Scientist: The target is hydrogenase maturation factor HypA from Methanococcus maripaludis: MHELSYATSVLNAILDAVKQQEELGRKVIKVNDINLEIGDLTLLSVDQLQFVFEVISEDTVCKGAELKAEIVKPKIFCMDCEFEGNLDTKDELEVACPKCESRNVKLKGGKEFNIVNATIEFDDEE

The starting nanobody is: EVQLVESGGGLVQAGGSLRLFCAASGFTVSDAGMAWLRQAPGKRREWVAMIFTTGLTLYADSVKDRFTISRDNAKNTVSLQMNSLKPEDTAIYFCAALLRVGPGSDEYTTHWGQGTQVTVSS

Folding the sequences together gives this model.
Amino acid sequence: MHELSYATSVLNAILDAVKQQEELGRKVIKVNDINLEIGDLTLLSVDQLQFVFEVISEDTVCKGAELKAEIVKPKIFCMDCEFEGNLDTKDELEVACPKCESRNVKLKGGKEFNIVNATIEFDDEE
Amino acid sequence: EVQLVESGGGLVQAGGSLRLFCAASGFTVSDAGMAWLRQAPGKRREWVAMIFTTGLTLYADSVKDRFTISRDNAKNTVSLQMNSLKPEDTAIYFCAALLRVGPGSDEYTTHWGQGTQVTVSS
Repeated sequence: MHELSYATSVLNAILDAVKQQEELGRKVIKVNDINLEIGDLTLLSVDQLQFVFEVISEDTVCKGAELKAEIVKPKIFCMDCEFEGNLDTKDELEVACPKCESRNVKLKGGKEFNIVNATIEFDDEE
Repeated sequence: EVQLVESGGGLVQAGGSLRLFCAASGFTVSDAGMAWLRQAPGKRREWVAMIFTTGLTLYADSVKDRFTISRDNAKNTVSLQMNSLKPEDTAIYFCAALLRVGPGSDEYTTHWGQGTQVTVSS
């Protein structure tokens, strides 16, 4: 249940944020959008993540919220020819420089999972 | 004792920038929800921005894309970078901290700073 663990983490973080907003006197009607940053190397299916989130959020203010994901590709840096560029996640078994085919490469990023912000509808005065 | 001290306010021309700081003591800022609120003369205090322990940030629509909340765990501070300032941003800006009353509790105590004045001239 790869997507379930991530979806549960998102729901818990948003509900905790809602409680804190309510402590500051803001009444939450619903959460409309949740913006995520998802690394390509997490291998998460955004469609599966949305489906699972819909199920677990049904009885909460997050019911019907859309997960809007920005996919972050890892960067590859070739130590031999100094190429820099994005890595295609379909080539996960054999990472080599796309310019010179050197395997002397370094990989950065692509495993992100961040809750960036959310769109929340409020009913009361602040 | 929990204390919050704001600084960095002042007078700035419209279109300018300011950076506010909130120095916290008696708790670690990464363990709390940290918020900025503001109050203009004759108006209710309004929420501006918040950063949560998870790193999630939320902004009021009126300041979205112009203001950035961040925290510096090494200095135990939270800051508000304010760009493209408008006369309607003129207010006293307050830092607030929401602390759980205990581990796992869904109850919070709210702590306030004294405020710092921001004045944006036309």

Colleague: All structures and outcomes here are computed from models of the interface, not measured.

Scientist: Numbering sequentially along each chain, what does V101L in the binder's CDR3 do?

Colleague: Predicted affinity is essentially unchanged, so the starting design remains our reference. Neither valine nor leucine keeps in contact with HypA.

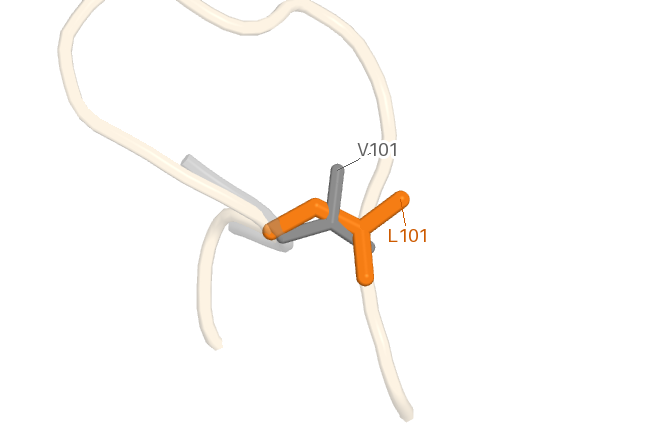
V101L, with the old side chain gray and the new one orange; target residues, otherwise blue, are too distant to appear. Here and below, any dashes link polar atoms that lie close in one sampled model; the description keeps to bonds found in a majority of the models.

Scientist: What about R100P with T110V, both in CDR3?

Colleague: A large predicted loss. Arg100 gives up its salt bridge to target Asp16, while Thr110 only grazes HypA to begin with. The mutant cannot be placed reliably, so blaming the lost charge is an inference.

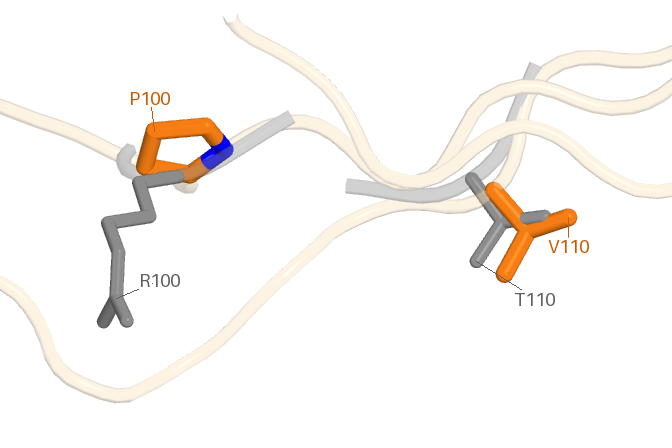
R100P and T110V, binders superimposed, with no target residue in range.

Scientist: And F52L in CDR2 with Y108L in CDR3?

Colleague: Computed binding goes down sharply. In the reference, both rings lie against a target helix, Phe52 on Ala17 and Gln20, Tyr108 on Lys19 and Gln20. The mutant has no dependable model, and the two effects cannot be separated.

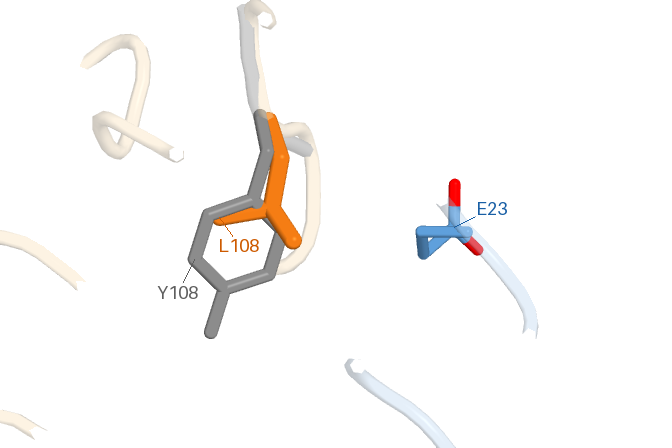
Y108L near target Glu23, binders superimposed.

Scientist: How does L58I in CDR2 fare with R100N?

Colleague: Predicted affinity decreases greatly, and the binding mode becomes uncertain. Leu58 normally fits against target Gln21, Ala118 and Ile120. Isoleucine's different branching may disturb that fit, and asparagine cannot keep the salt bridge to target Asp16.

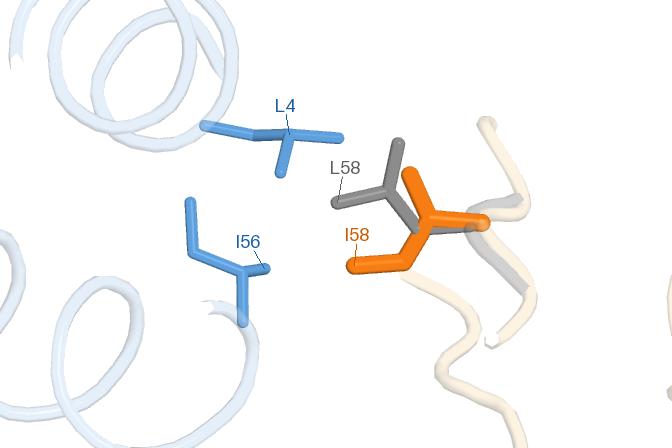
L58I with target Leu4 and Ile56, binders superimposed.

Scientist: What does F52V do?

Colleague: It brings a predicted gain and becomes the reference. Val52 keeps target Ala17 but lets go of Gln20. The binder's Trp47 trades target Arg26 for Ile120 and Phe122, and its Met50 shifts from target Leu24 to Gln21. The benefit may come from this repacking, which gives Trp47 more hydrophobic partners.

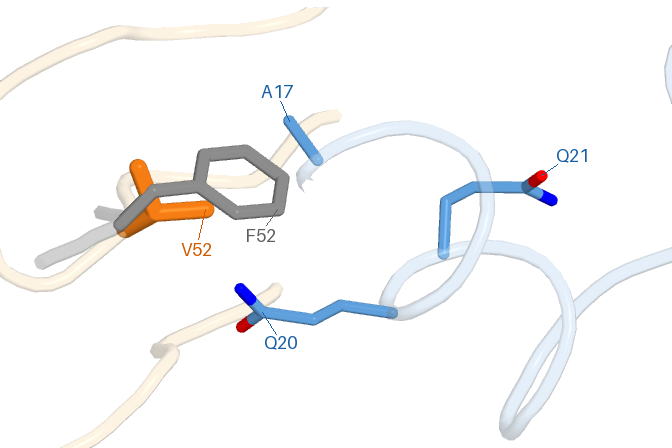
F52V beside target Ala17, Gln20 and Gln21.

Scientist: And L56F with T57L, both in CDR2?

Colleague: The modelled interface deteriorates badly. Phe56 still finds hydrophobic partners, but Leu57 loses the backbone hydrogen bonds that Thr57 makes with Val116 and Ala118 on a target strand. The added bulk may push the two backbones apart.

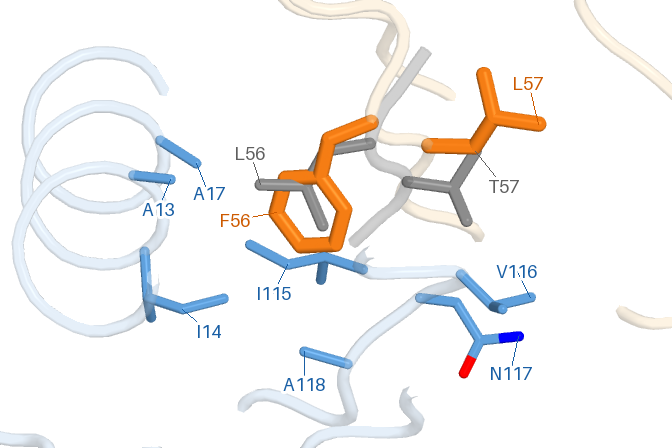
L56F and T57L among target Ile14, Ala17 and Ile115 through Ala118.

Scientist: What about V52T with D106P in CDR3?

Colleague: The predicted effect is strongly negative, with no trustworthy placement. Threonine puts a hydroxyl where Val52 meets the methyl of target Ala17. Asp106 has no stable contact in this reference, though proline could alter its loop.

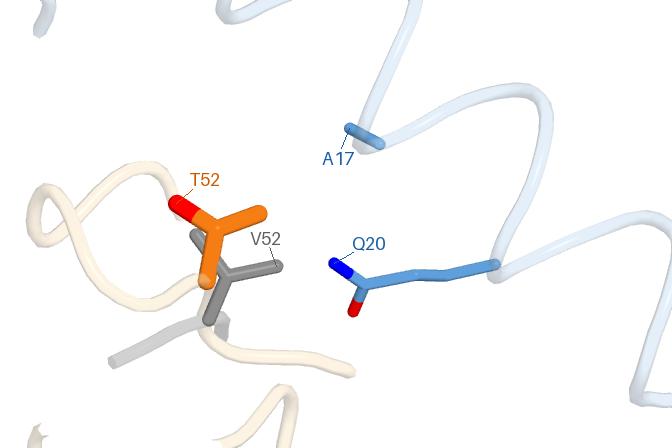
V52T beside target Ala17 and Gln20.

Scientist: Suppose M50Y in CDR2 is paired with L98F in CDR3?

Colleague: Computed binding goes far down. Met50 rests on target Gln20 and Gln21, and Leu98 on target Gln20, Glu23 and Leu24. Rings may crowd that helix, but the model is too uncertain to show it.

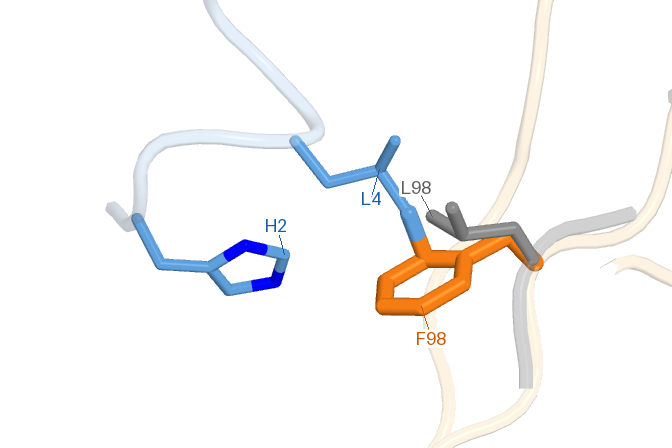
L98F with target His2 and Leu4, binders superimposed.

Scientist: And V52Y with T57I?

Colleague: Predicted affinity holds about level, so the reference stays. Tyr52 hydrogen-bonds to target Gln21 and the Ala17 backbone, so a ring can fit here. However, Ile57 keeps backbone pairing only with target Val116, and the binder's Trp47 leaves target Ile120 and Phe122. These effects may cancel.

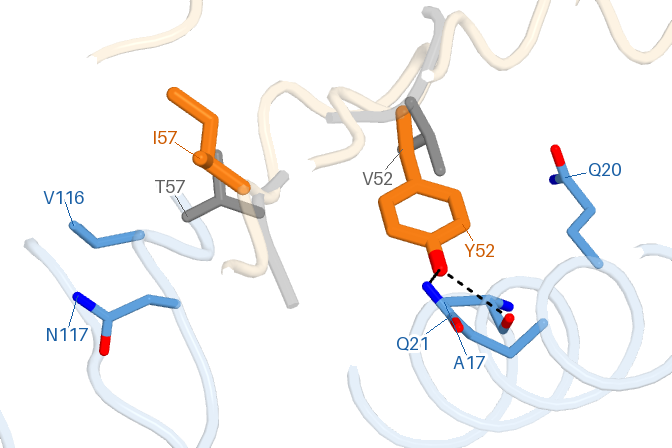
V52Y and T57I with target Ala17, Gln20, Gln21, Val116 and Asn117.

Scientist: What happens with L58M and R100Q?

Colleague: There is a large predicted loss, and no reliable complex. Leu58 sits on target Ala17, Val18 and Ala118, where flexible methionine may fit less well. Removing Arg100 again sacrifices the salt bridge to target Asp16, a recurring suspect but not an isolated cause.

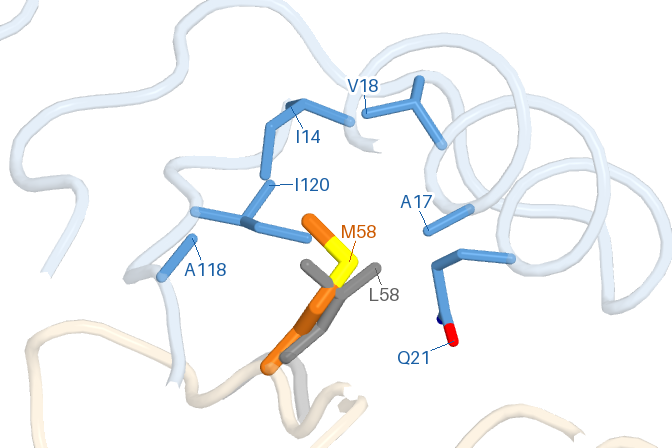
L58M among target Ile14, Ala17, Val18, Gln21, Ala118 and Ile120.

Scientist: How about G33T in CDR1 with T57E?

Colleague: The modelled interface improves, making this the reference. Gly33 only brushes target Gln20, whereas Thr33 hydrogen-bonds to it. Glu57 preserves backbone pairing with target Val116 and Ala118 and leans on Asn117. Either change could contribute.

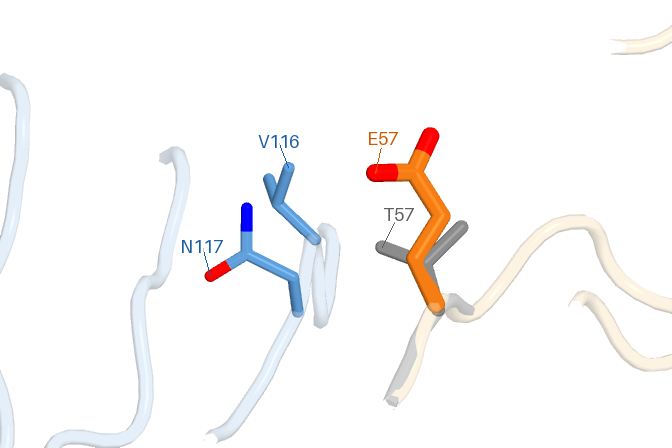
T57E beside target Val116 and Asn117.

Scientist: And G102S with T110K, both in CDR3?

Colleague: Computed binding hardly moves, and neither is kept. Position 102 remains without a lasting contact. Lys110 gains a salt bridge and a hydrogen bond with target Glu23, perhaps only repaying the cost of taking those groups out of water.

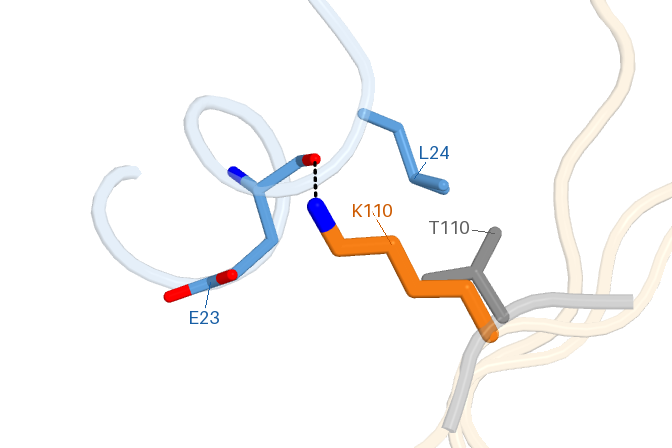
T110K beside target Glu23 and Leu24.

Scientist: What does D106P do alone?

Colleague: The predicted effect is neutral, so the reference stands. Proline merely skims target Lys19. That points toward V52T in the earlier pair, although the reference has since changed.

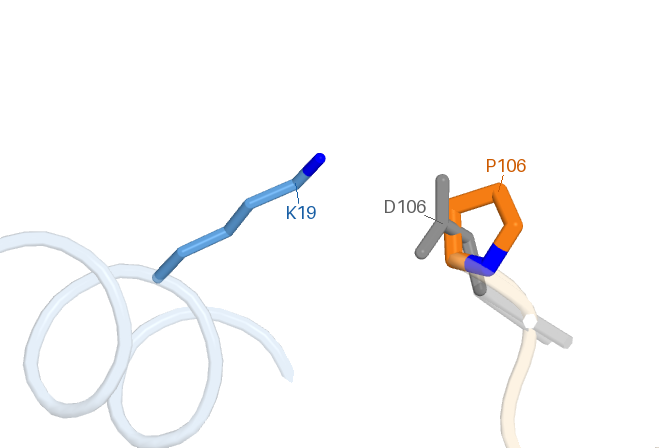
D106P near target Lys19.

Scientist: What about L56Q with T110R?

Colleague: Predicted affinity decreases steeply, with no convincing binding mode. Leu56 covers target Ile14, Ile115 and Asn117, a largely hydrophobic patch that glutamine may suit poorly. Since position 110 tolerates lysine, L56Q is the likelier cause.

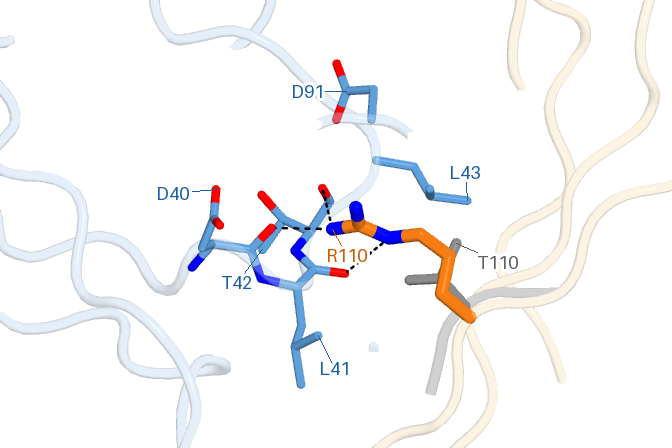
T110R with target Asp40 through Leu43 and Asp91, binders superimposed.

Scientist: And M50Y together with L56F?

Colleague: The modelled interface deteriorates severely, and the placement is doubtful. Rings may be too bulky where Met50 meets target Gln20 and Gln21, or where Leu56 meets target Ile14 and Ile115. Both changes appear in earlier losses, but never alone.

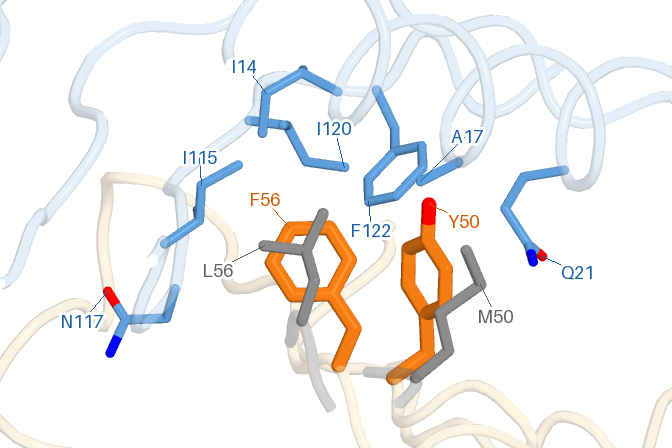
L56F and M50Y among target Ile14, Ala17, Gln21, Ile115, Asn117, Ile120 and Phe122.

Scientist: What comes of A32W in CDR1 with L99E in CDR3?

Colleague: A slight predicted gain, and both join the reference. Neither position holds a contact before or after. The binder's Asp61 now touches target Thr119, and its Thr110 settles on target Leu24, but the contacts do not explain why.

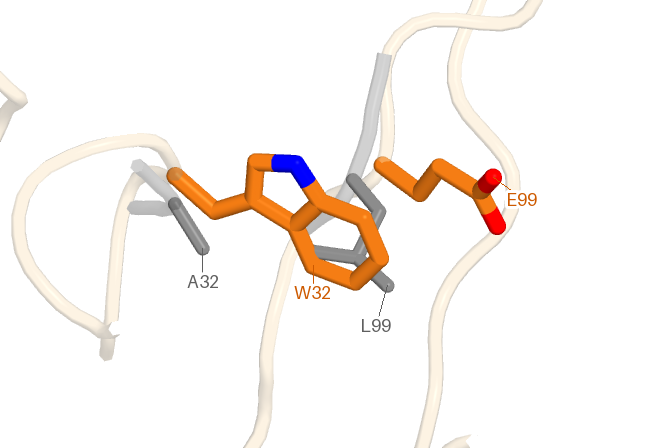
A32W and L99E, with no target residue in range.

Scientist: And L58Y with T110L?

Colleague: Computed binding goes down heavily, and the binder sits differently. Position 58 leaves target Ala17 and Ala118 for Phe51, Glu54 and Val55, while position 110 moves from target Leu24 to Met1. Tyrosine may not fit the original site.

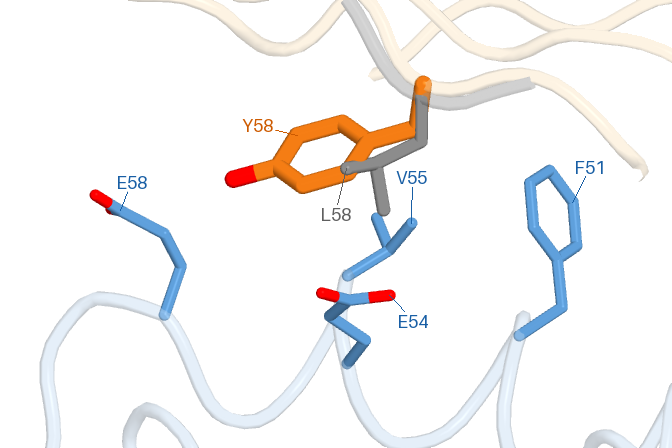
L58Y with target Phe51, Glu54, Val55 and Glu58, binders superimposed.

Scientist: Which design is best overall?

Colleague: The one carrying A32W, G33T, F52V, T57E and L99E, with a confidently modelled interface and a large predicted gain over the start: EVQLVESGGGLVQAGGSLRLFCAASGFTVSDWTMAWLRQAPGKRREWVAMIVTTGLELYADSVKDRFTISRDNAKNTVSLQMNSLKPEDTAIYFCAALERVGPGSDEYTTHWGQGTQVTVSS

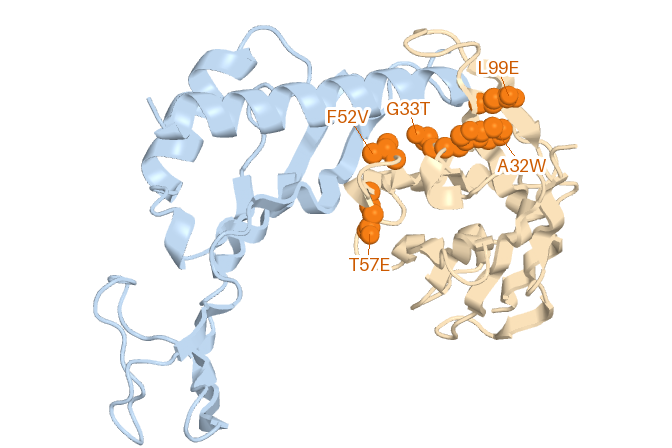
The final complex, target pale blue and binder pale orange, with changed side chains as orange spheres.

Scientist: So what does HypA want from a binder?

Colleague: The predictions favor gripping its strand and helix together. Binder residues Glu57, Tyr59 and Asp61 pair backbones with target Val116, Ala118 and Ile120, so position 57 seems to need a side chain that preserves this pairing. Nearby, the binder's Lys64 forms a salt bridge with target Asp33.

They also favor aliphatic side chains at binder positions 52, 56 and 58, over target Ile14, Ala17, Ile115 and Ala118, with framework Trp47 on target Ile120 and Phe122. Along the helix, nonpolar Met50 and Leu98 and aromatic Tyr108 surround target Gln20, while small, polar Thr33 hydrogen-bonds to it. Framework Leu37 and Trp112 cover target Leu24.

The predictions argue against rings at binder positions 50, 56, 58 and 98, polar replacements for Leu56, threonine at 52, and removing Arg100, although its salt bridge is not among the final design's main contacts. All those warnings rest on paired changes, so each is tentative.